Designing a nanobody against a CarD-like protein from Eubacteriales

The surface covered by this nanobody had two parts: a loop near the target's N-terminus, and a helical stretch further along the chain. Both were rich in charged side chains, with a few aromatic and aliphatic ones among them. The target was a CarD-like/TRCF RNAP-interacting domain-containing protein, possibly just one domain of it.

Target sequence: MSKIKAGDIVGRKSHECDLYFKVMDIRTGEDGSDMAMLKGIDHRLIVFCPLDDLVKIRGTDIEAYWQEVFTRNIKQVKKIIERQEHEHAGNIARALGKINEKHD

Starting nanobody, 118 residues: EVQLVESGGGLVQAGGSLRLSCAASGSTSGIGLMRWYRQAPGKQRELVASIRGFTVTIYVDSVKGRFTISRDNAENTLYLQMNSLKPEDTAVYYCWDRDSDDYDVHYWGQGTQVTVSS

The predicted pose of the binder on its target:
């Protein structure tokens, strides 16, 4: 049984391990509980979290997470290309109104 | 587009076991967040278990130790092994999948009935 320590990759149980973080530091909080400073491994996010809320993530689940991130990034690039092609087609055809009613 | 189809429900005596399956079609890598929910008559739908990746699992306290959520790497299939079933586990069980590319998008199955007789 290994305790969570600096350098470990973890998820937060209270958030269903939705994001994975690297443990950057562990400190005793004001109430005597151990707290971790976490840095997102694929996002610019720093959070402070009790050790009780953390689950250590194993290598195979880390690899699966990166595959998910990679797949999502490719699909976002495809969406950008499709929007550019649609915008060009709209400009040429001069169809009804402007295509500016979509939310972000 | 992802479609989810549950199977494996049925009538079982208290203390018995069932294994639910959820086949995902049109799915991508299938390694994001998936859940099982249940809804008893007259009650709201409630979380039963969730899994992220292959081993990161969370269970509601009432099923902890009796139910096991798992995922098949090759078949894009989510499972719920239900042991030591009780009459209060009687419900329609639903598979839930969050799109791994767009977290605002999620999918529900149509559900499978589980009935536990005393």
């Amino acid at each position: 049984m290994s305790k969570i320590k600096a350098g470990d990759i973890v998820g937060r149980k209270s958030h269903e391990c939705d994001l994975y973080f690297k443990v950057m530091d562990i400190r005793t909080g004001e109430d005597g509980s151990d707290m971790a400073m976490l840095k997102g491994i694929d996002h610019r996010l720093i959070v402070f979290c009790p050790l009780d809320d953390l689950v250590k993530i194993r290598g195979t689940d880390i690899e699966a997470y990166w595959q998910e991130v990679f797949t999502r990034n490719i699909k976002q690039v495809k969406k950008i290309i499709e929007r550019q092609e649609h915008e060009h087609a709209g400009n040429i055809a001069r169809a009804l109104g402007k295509i500016n009613e979509k939310h972000d | 587009e992802v479609q989810l189809v549950e199977s494996g429900g049925g009538l079982v005596q208290a203390g018995g076991s069932l294994r639910l399956s959820c086949a995902a079609s049109g799915s991508t890598s299938g390694i994001g967040l998936m859940r099982w929910y249940r809804q008893a008559p007259g009650k709201q739908r409630e979380l039963v278990a969730s899994i992220r990746g292959f081993t990161v699992t969370i269970y509601v306290d009432s099923v902890k130790g009796r139910f096991t959520i798992s995922r098949d790497n090759a078949e894009n299939t989510l499972y719920l092994q239900m042991n030591s079933l009780k009459p209060e586990d009687t419900a329609v069980y639903y598979c839930w999948d969050r799109d791994s590319d767009d977290y605002d998008v999620h999918y529900w199955g149509q559900g499978t009935q589980v009935t536990v007789s005393s």

All structures were computed, and the effect of each edit was inferred from how a prediction model rated the interface, so nothing here was measured. Numbering runs sequentially along each chain and follows no antibody scheme. Every round edited the best design so far, called the reference. The first reference was the starting nanobody, which the model could not place reliably on the target.

Round 1 combined L33R in CDR1 with S50N in CDR2, and computed binding stayed about the same. A leucine became a long cation and a serine became an amide, but neither design had a trustworthy pose from which to read contacts. The reference was kept.

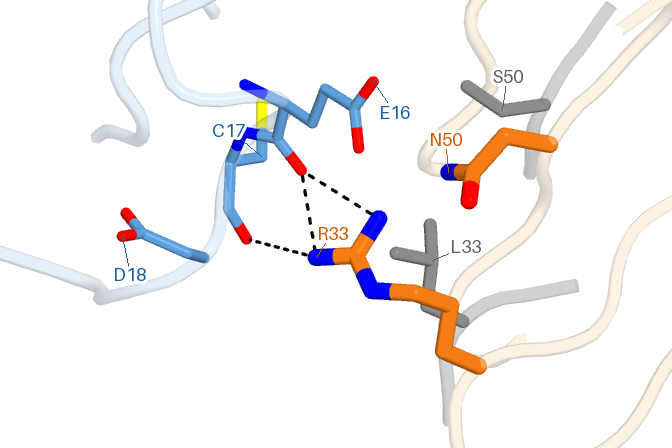
L33R and S50N with target Glu16, Cys17 and Asp18; in the close-ups, old side chains are gray, new ones orange and target residues blue. These views use one predicted model apiece and draw its polar contacts as dashes; a bond that most other predictions lack is treated as absent in the text.

Round 2 tried F54L and T55I in CDR2, giving a poorer predicted binder. The pair removed an aromatic ring and a hydroxyl in favor of aliphatic groups. With the pose still uncertain, the loss could not be traced to either.

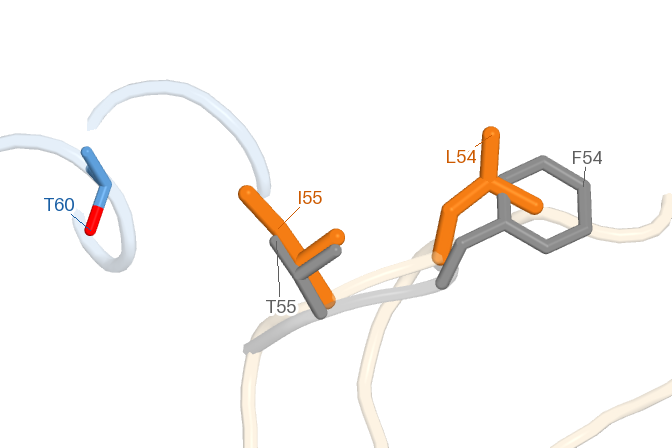
F54L and T55I with target Thr60, the old binder laid onto the new pose.

In round 3, S50D and the CDR3 edit Y103F made the modelled interaction weaker. One added a negative charge and the other removed a tyrosine hydroxyl, but again there were no dependable contacts to interpret.

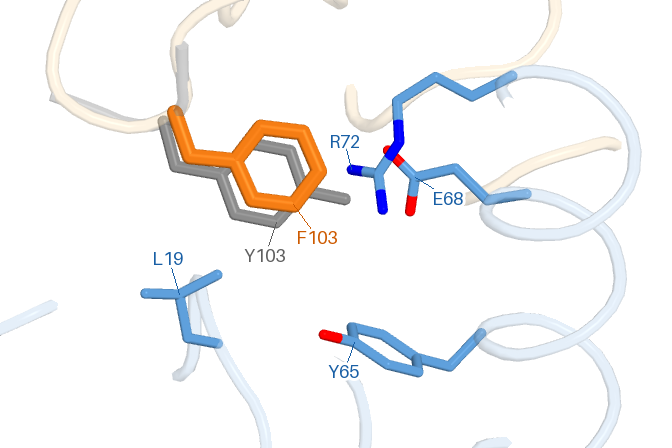
Y103F with target Leu19, Tyr65, Glu68 and Arg72, the old binder laid onto the new pose.

Round 4 made R52W in CDR2, which was predicted to weaken binding. A flexible, charged hydrogen-bond donor gave way to a bulky neutral ring, and the nanobody remained unplaced. The starting design was still the reference.

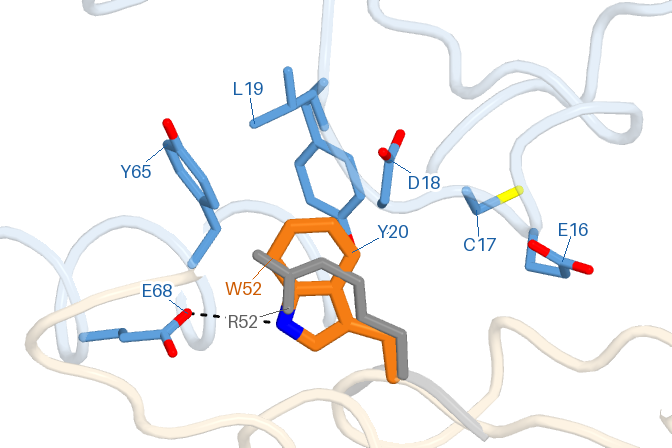
R52W with target Glu16 through Tyr20, Tyr65 and Glu68.

With I58Q, the CDR2 edit of round 5, computed binding went up. The nanobody now adopted a credible pose, in which its Gln58 lay against target Lys13 and hydrogen-bonded to that residue's backbone. An isoleucine side chain cannot form such a bond, so the amide probably helped fix CDR2 against the target loop. This design became the reference.

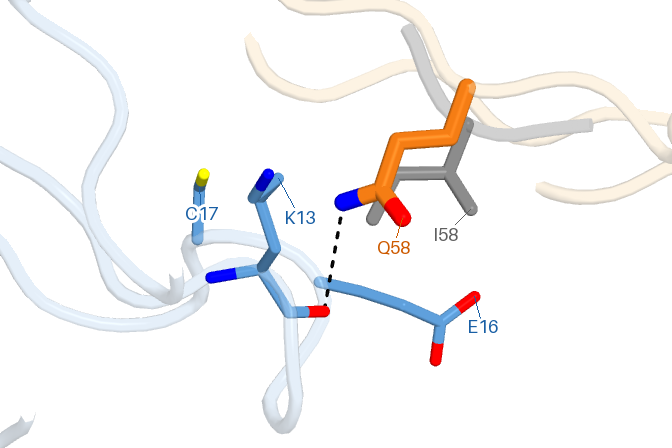
I58Q with target Lys13, Glu16 and Cys17.

Round 6 tested R52S, and it scored below the reference. The nanobody's Arg52 had been reaching both parts of the site. It hydrogen-bonded to the backbone of target Cys17 and Asp18, rested against those residues and Tyr20 and Tyr65, and formed a salt bridge with Glu68. Serine has neither the reach nor the charge for this, and the pose became unreliable. Together with the earlier tryptophan result, this suggested a need for arginine's particular chemistry.

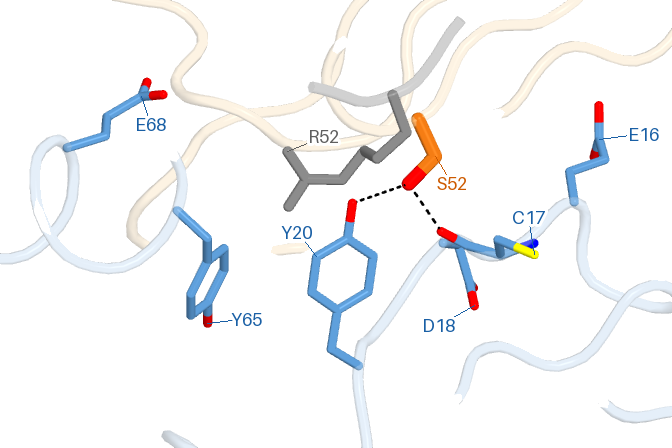
R52S with target Glu16, Cys17, Asp18, Tyr20, Tyr65 and Glu68.

Q58K, in round 7, was predicted to weaken binding sharply. Where the glutamine had bonded to the backbone of target Lys13, the lysine variant had no settled placement. Putting a positive charge beside a target lysine may have been repulsive, and it also cost the amide.

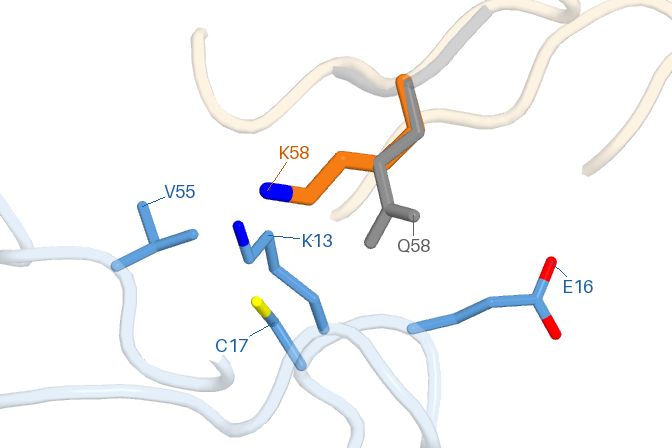
Q58K with target Lys13, Glu16, Cys17 and Val55, the variant laid onto the earlier design's pose.

Round 8 paired G32R in CDR1 with D101V in CDR3, and the modelled interaction got weaker. The nanobody's Gly32 had only grazed target Glu68, and its Asp101 had been similarly marginal at Arg72. The variant could not be placed with confidence, and such faint starting contacts did little to explain why.

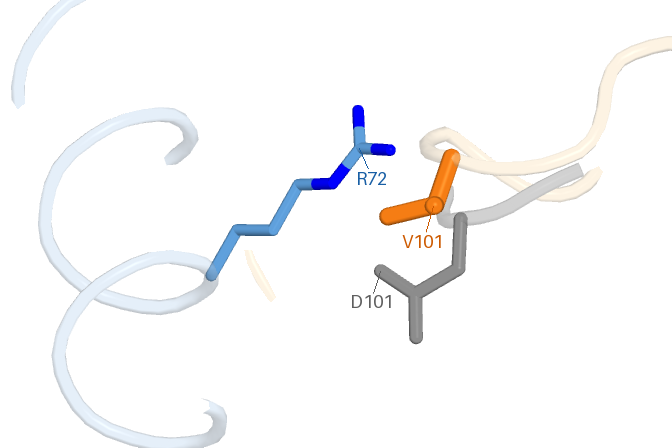
D101V with target Arg72, the variant laid onto the earlier design's pose.

Round 9 combined D101V with R35I, at the end of CDR1, and produced a much better predicted binder. The nanobody's Arg35 had formed a salt bridge with target Glu16, whereas Ile35 simply leaned on it. Val101 made a backbone hydrogen bond to target Arg72 and settled against Lys75, Gln76 and Lys79, whose side chains offer methylene groups to a small hydrophobe.

The rest of the interface shifted too. The nanobody's Thr28 gained a backbone hydrogen bond to target Lys75, Ile31 moved from Ala64 to Gln67, Leu33 moved from Glu16 to Asp18, and Phe54 lost its backbone bond to Asp61. Giving up a salt bridge may have allowed a better overall fit, though this comparison could not divide the credit. Both edits were carried forward in the new reference.

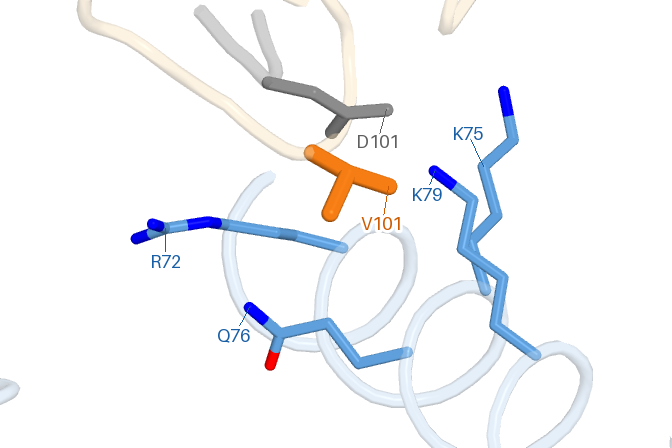
D101V with target Arg72, Lys75, Gln76 and Lys79.

In round 10, G32R on its own was predicted to strengthen binding. Like the glycine, the arginine only brushed target Glu68, so direct contact did not explain the gain. Nearby, the nanobody's Ile31 returned from target Gln67 to Ala64, and Leu33 and Ser50 came against Glu16, while the backbone bonds from Thr28 to Lys75 and from Leu33 to Glu68 were lost. Longer-range attraction to the acidic patch, or a change in loop shape, may have contributed.

This became the reference. It differed from the round 8 variant only by R35I, which showed that Ile35 was strongly favored over arginine in this background.

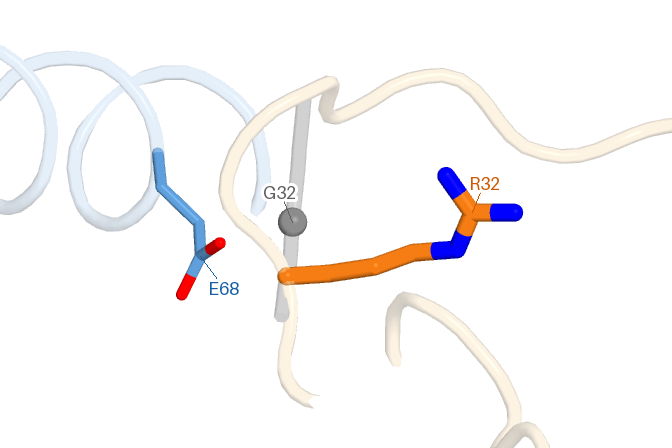
G32R with target Glu68.

Round 11 made R32S, and computed binding went down. Serine kept the same marginal contact with target Glu68. The contacts were again uninformative, although the result was consistent with a benefit from positive charge here.

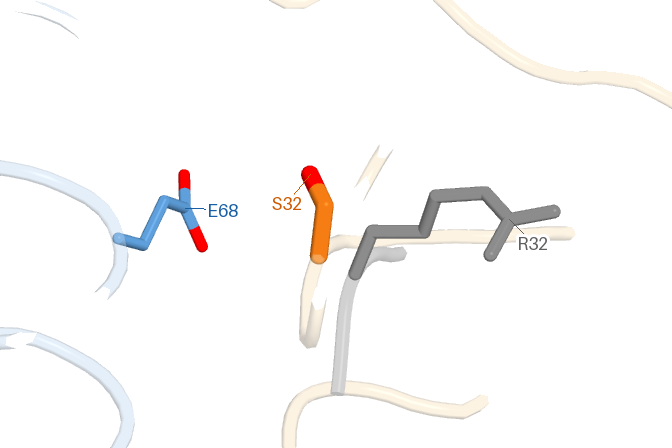
R32S with target Glu68.

V101W, in round 12, scored far below the reference. The nanobody's Val101 had been lying against target Lys75 and Gln76, with its backbone bonded to Arg72. Tryptophan spread across Arg72, Lys75, Gln76 and Lys79, but the hydrogen bond was gone. The large ring probably held the CDR3 backbone away from the helix, and the wider contact did not compensate.

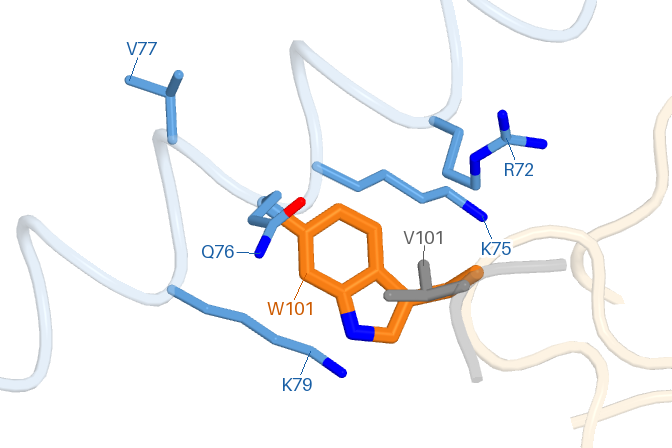
V101W with target Arg72, Lys75, Gln76, Val77 and Lys79.

Round 13 brought G53Y in CDR2 together with V101N, and the modelled interaction became much weaker. The nanobody's Gly53 had sat at the edge of contact with target Tyr20 and Asp61, and the variant had no dependable pose. A ring may have crowded that spot, or asparagine may have suited the helix less well than valine; the two were not separated.

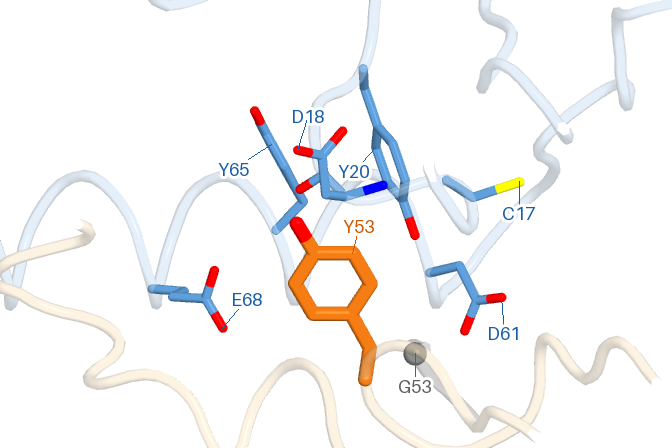
G53Y with target Cys17, Asp18, Tyr20, Asp61, Tyr65 and Glu68, the variant laid onto the earlier design's pose.

For round 14 the edit was R98L in CDR3, and computed binding fell steeply. The nanobody's Arg98 had made only glancing contact with target Asp18, yet without it the model could no longer place the binder. So small a contact did not account for the drop. The arginine may have balanced nearby negative charge or supported the shape of CDR3.

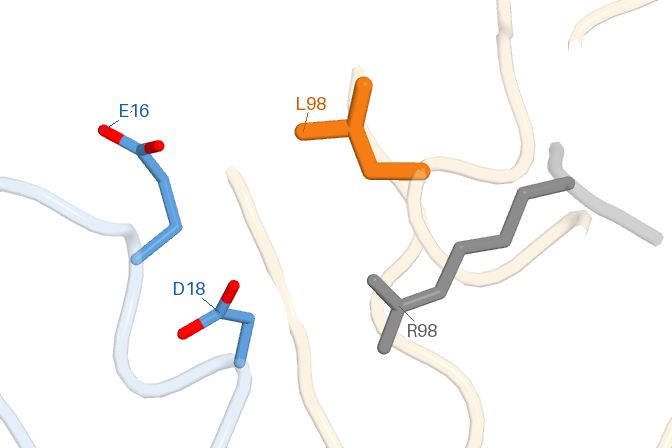
R98L with target Glu16 and Asp18, the variant laid onto the earlier design's pose.

S50G and Y103L, in round 15, made a far poorer predicted binder. The nanobody's Ser50 had rested on target Glu16, and its Tyr103 had hydrogen-bonded to Glu68 while lying against Arg72. Glycine removed the serine side chain, leucine offered neither a hydroxyl nor a flat ring, and the pose became uncertain. Either loss could have been responsible.

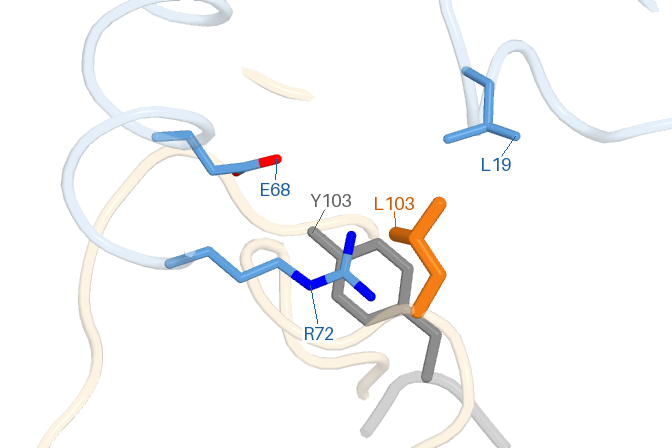
Y103L with target Leu19, Glu68 and Arg72, the variant laid onto the earlier design's pose.

Round 16 tried L33I and S50T, which were predicted to weaken binding greatly. Both new residues kept their partners, target Glu16 and Asp18 for Ile33 and Glu16 for Thr50, and the nanobody's Arg98 even gained a salt bridge with Asp18. However, its framework Leu47 left target Glu16, Phe54 left Thr60, and Ser100 lost a hydrogen bond to Lys75. Both edits introduced branching next to the backbone, which may have nudged the nanobody enough to loosen these outlying contacts.

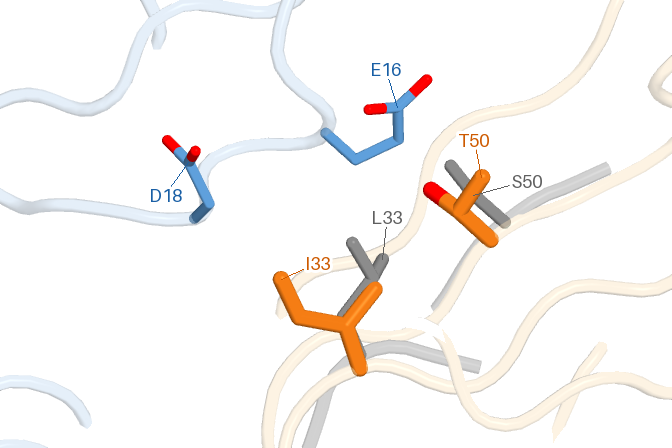
L33I and S50T with target Glu16 and Asp18.

In round 17, G53R with Y103K scored well below the reference. The nanobody's glycine near target Tyr20 and Asp61 and its tyrosine at Glu68 and Arg72 both became long cations, and no reliable pose remained. Acidic neighbors were evidently not enough to make this pair welcome. Crowding at position 53 and loss of the tyrosine ring were both plausible causes.

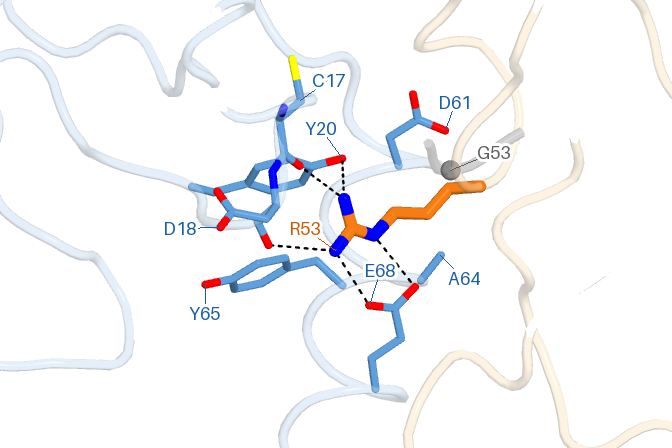
G53R with target Cys17, Asp18, Tyr20, Asp61, Ala64, Tyr65 and Glu68.

Round 18 made R32Y, and the modelled interaction got far weaker. The nanobody's Arg32 had been just within reach of target Glu68, while the tyrosine variant could not be placed securely. Loss of charge together with a rigid ring might explain why it fared worse than serine, but the contacts did not show this.

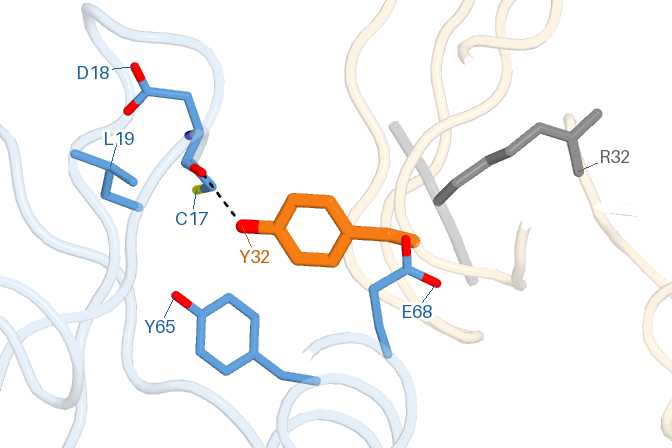
R32Y with target Cys17, Asp18, Leu19, Tyr65 and Glu68.

The best design overall was the round 10 reference, carrying G32R, R35I, I58Q and D101V. It was a far better predicted binder than the start, with a moderately confident interface.

Final nanobody: EVQLVESGGGLVQAGGSLRLSCAASGSTSGIRLMIWYRQAPGKQRELVASIRGFTVTQYVDSVKGRFTISRDNAENTLYLQMNSLKPEDTAVYYCWDRDSVDYDVHYWGQGTQVTVSS

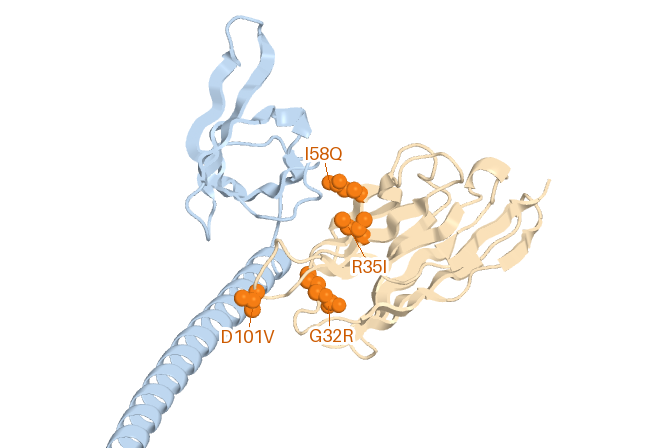
The whole final complex, with the target pale blue, the binder pale orange and side chains that differ from the start as orange spheres.

For this target, the predictions favored a binder that spans the loop and the helical stretch. On the loop side, they favored a neutral amide at nanobody position 58, bonding to the backbone of target Lys13, and an arginine at 52, linking the Cys17 and Asp18 backbone to Glu68. Leu33, Leu47 and Ser50 covered target Glu16, and isoleucine was preferred to arginine at 35.

On the helical side, the favored arrangement had a compact valine at nanobody position 101, its backbone bonded to target Arg72. Thr28 and Ser100 hydrogen-bonded to target Lys75, Ser29 and Tyr103 did the same with Glu68, and Phe54 covered Thr60, Asp61 and Ala64. Arginines at nanobody positions 32 and 98 were preferred despite making little direct contact.

The predictions argued against lysine at 58, serine or tryptophan at 52, bulky rings at 32 or 101, and leucine at 98. Enlarging Gly53, replacing Tyr103 and branching positions 33 and 50 were also disfavored, though only in paired edits, so those cautions are less certain.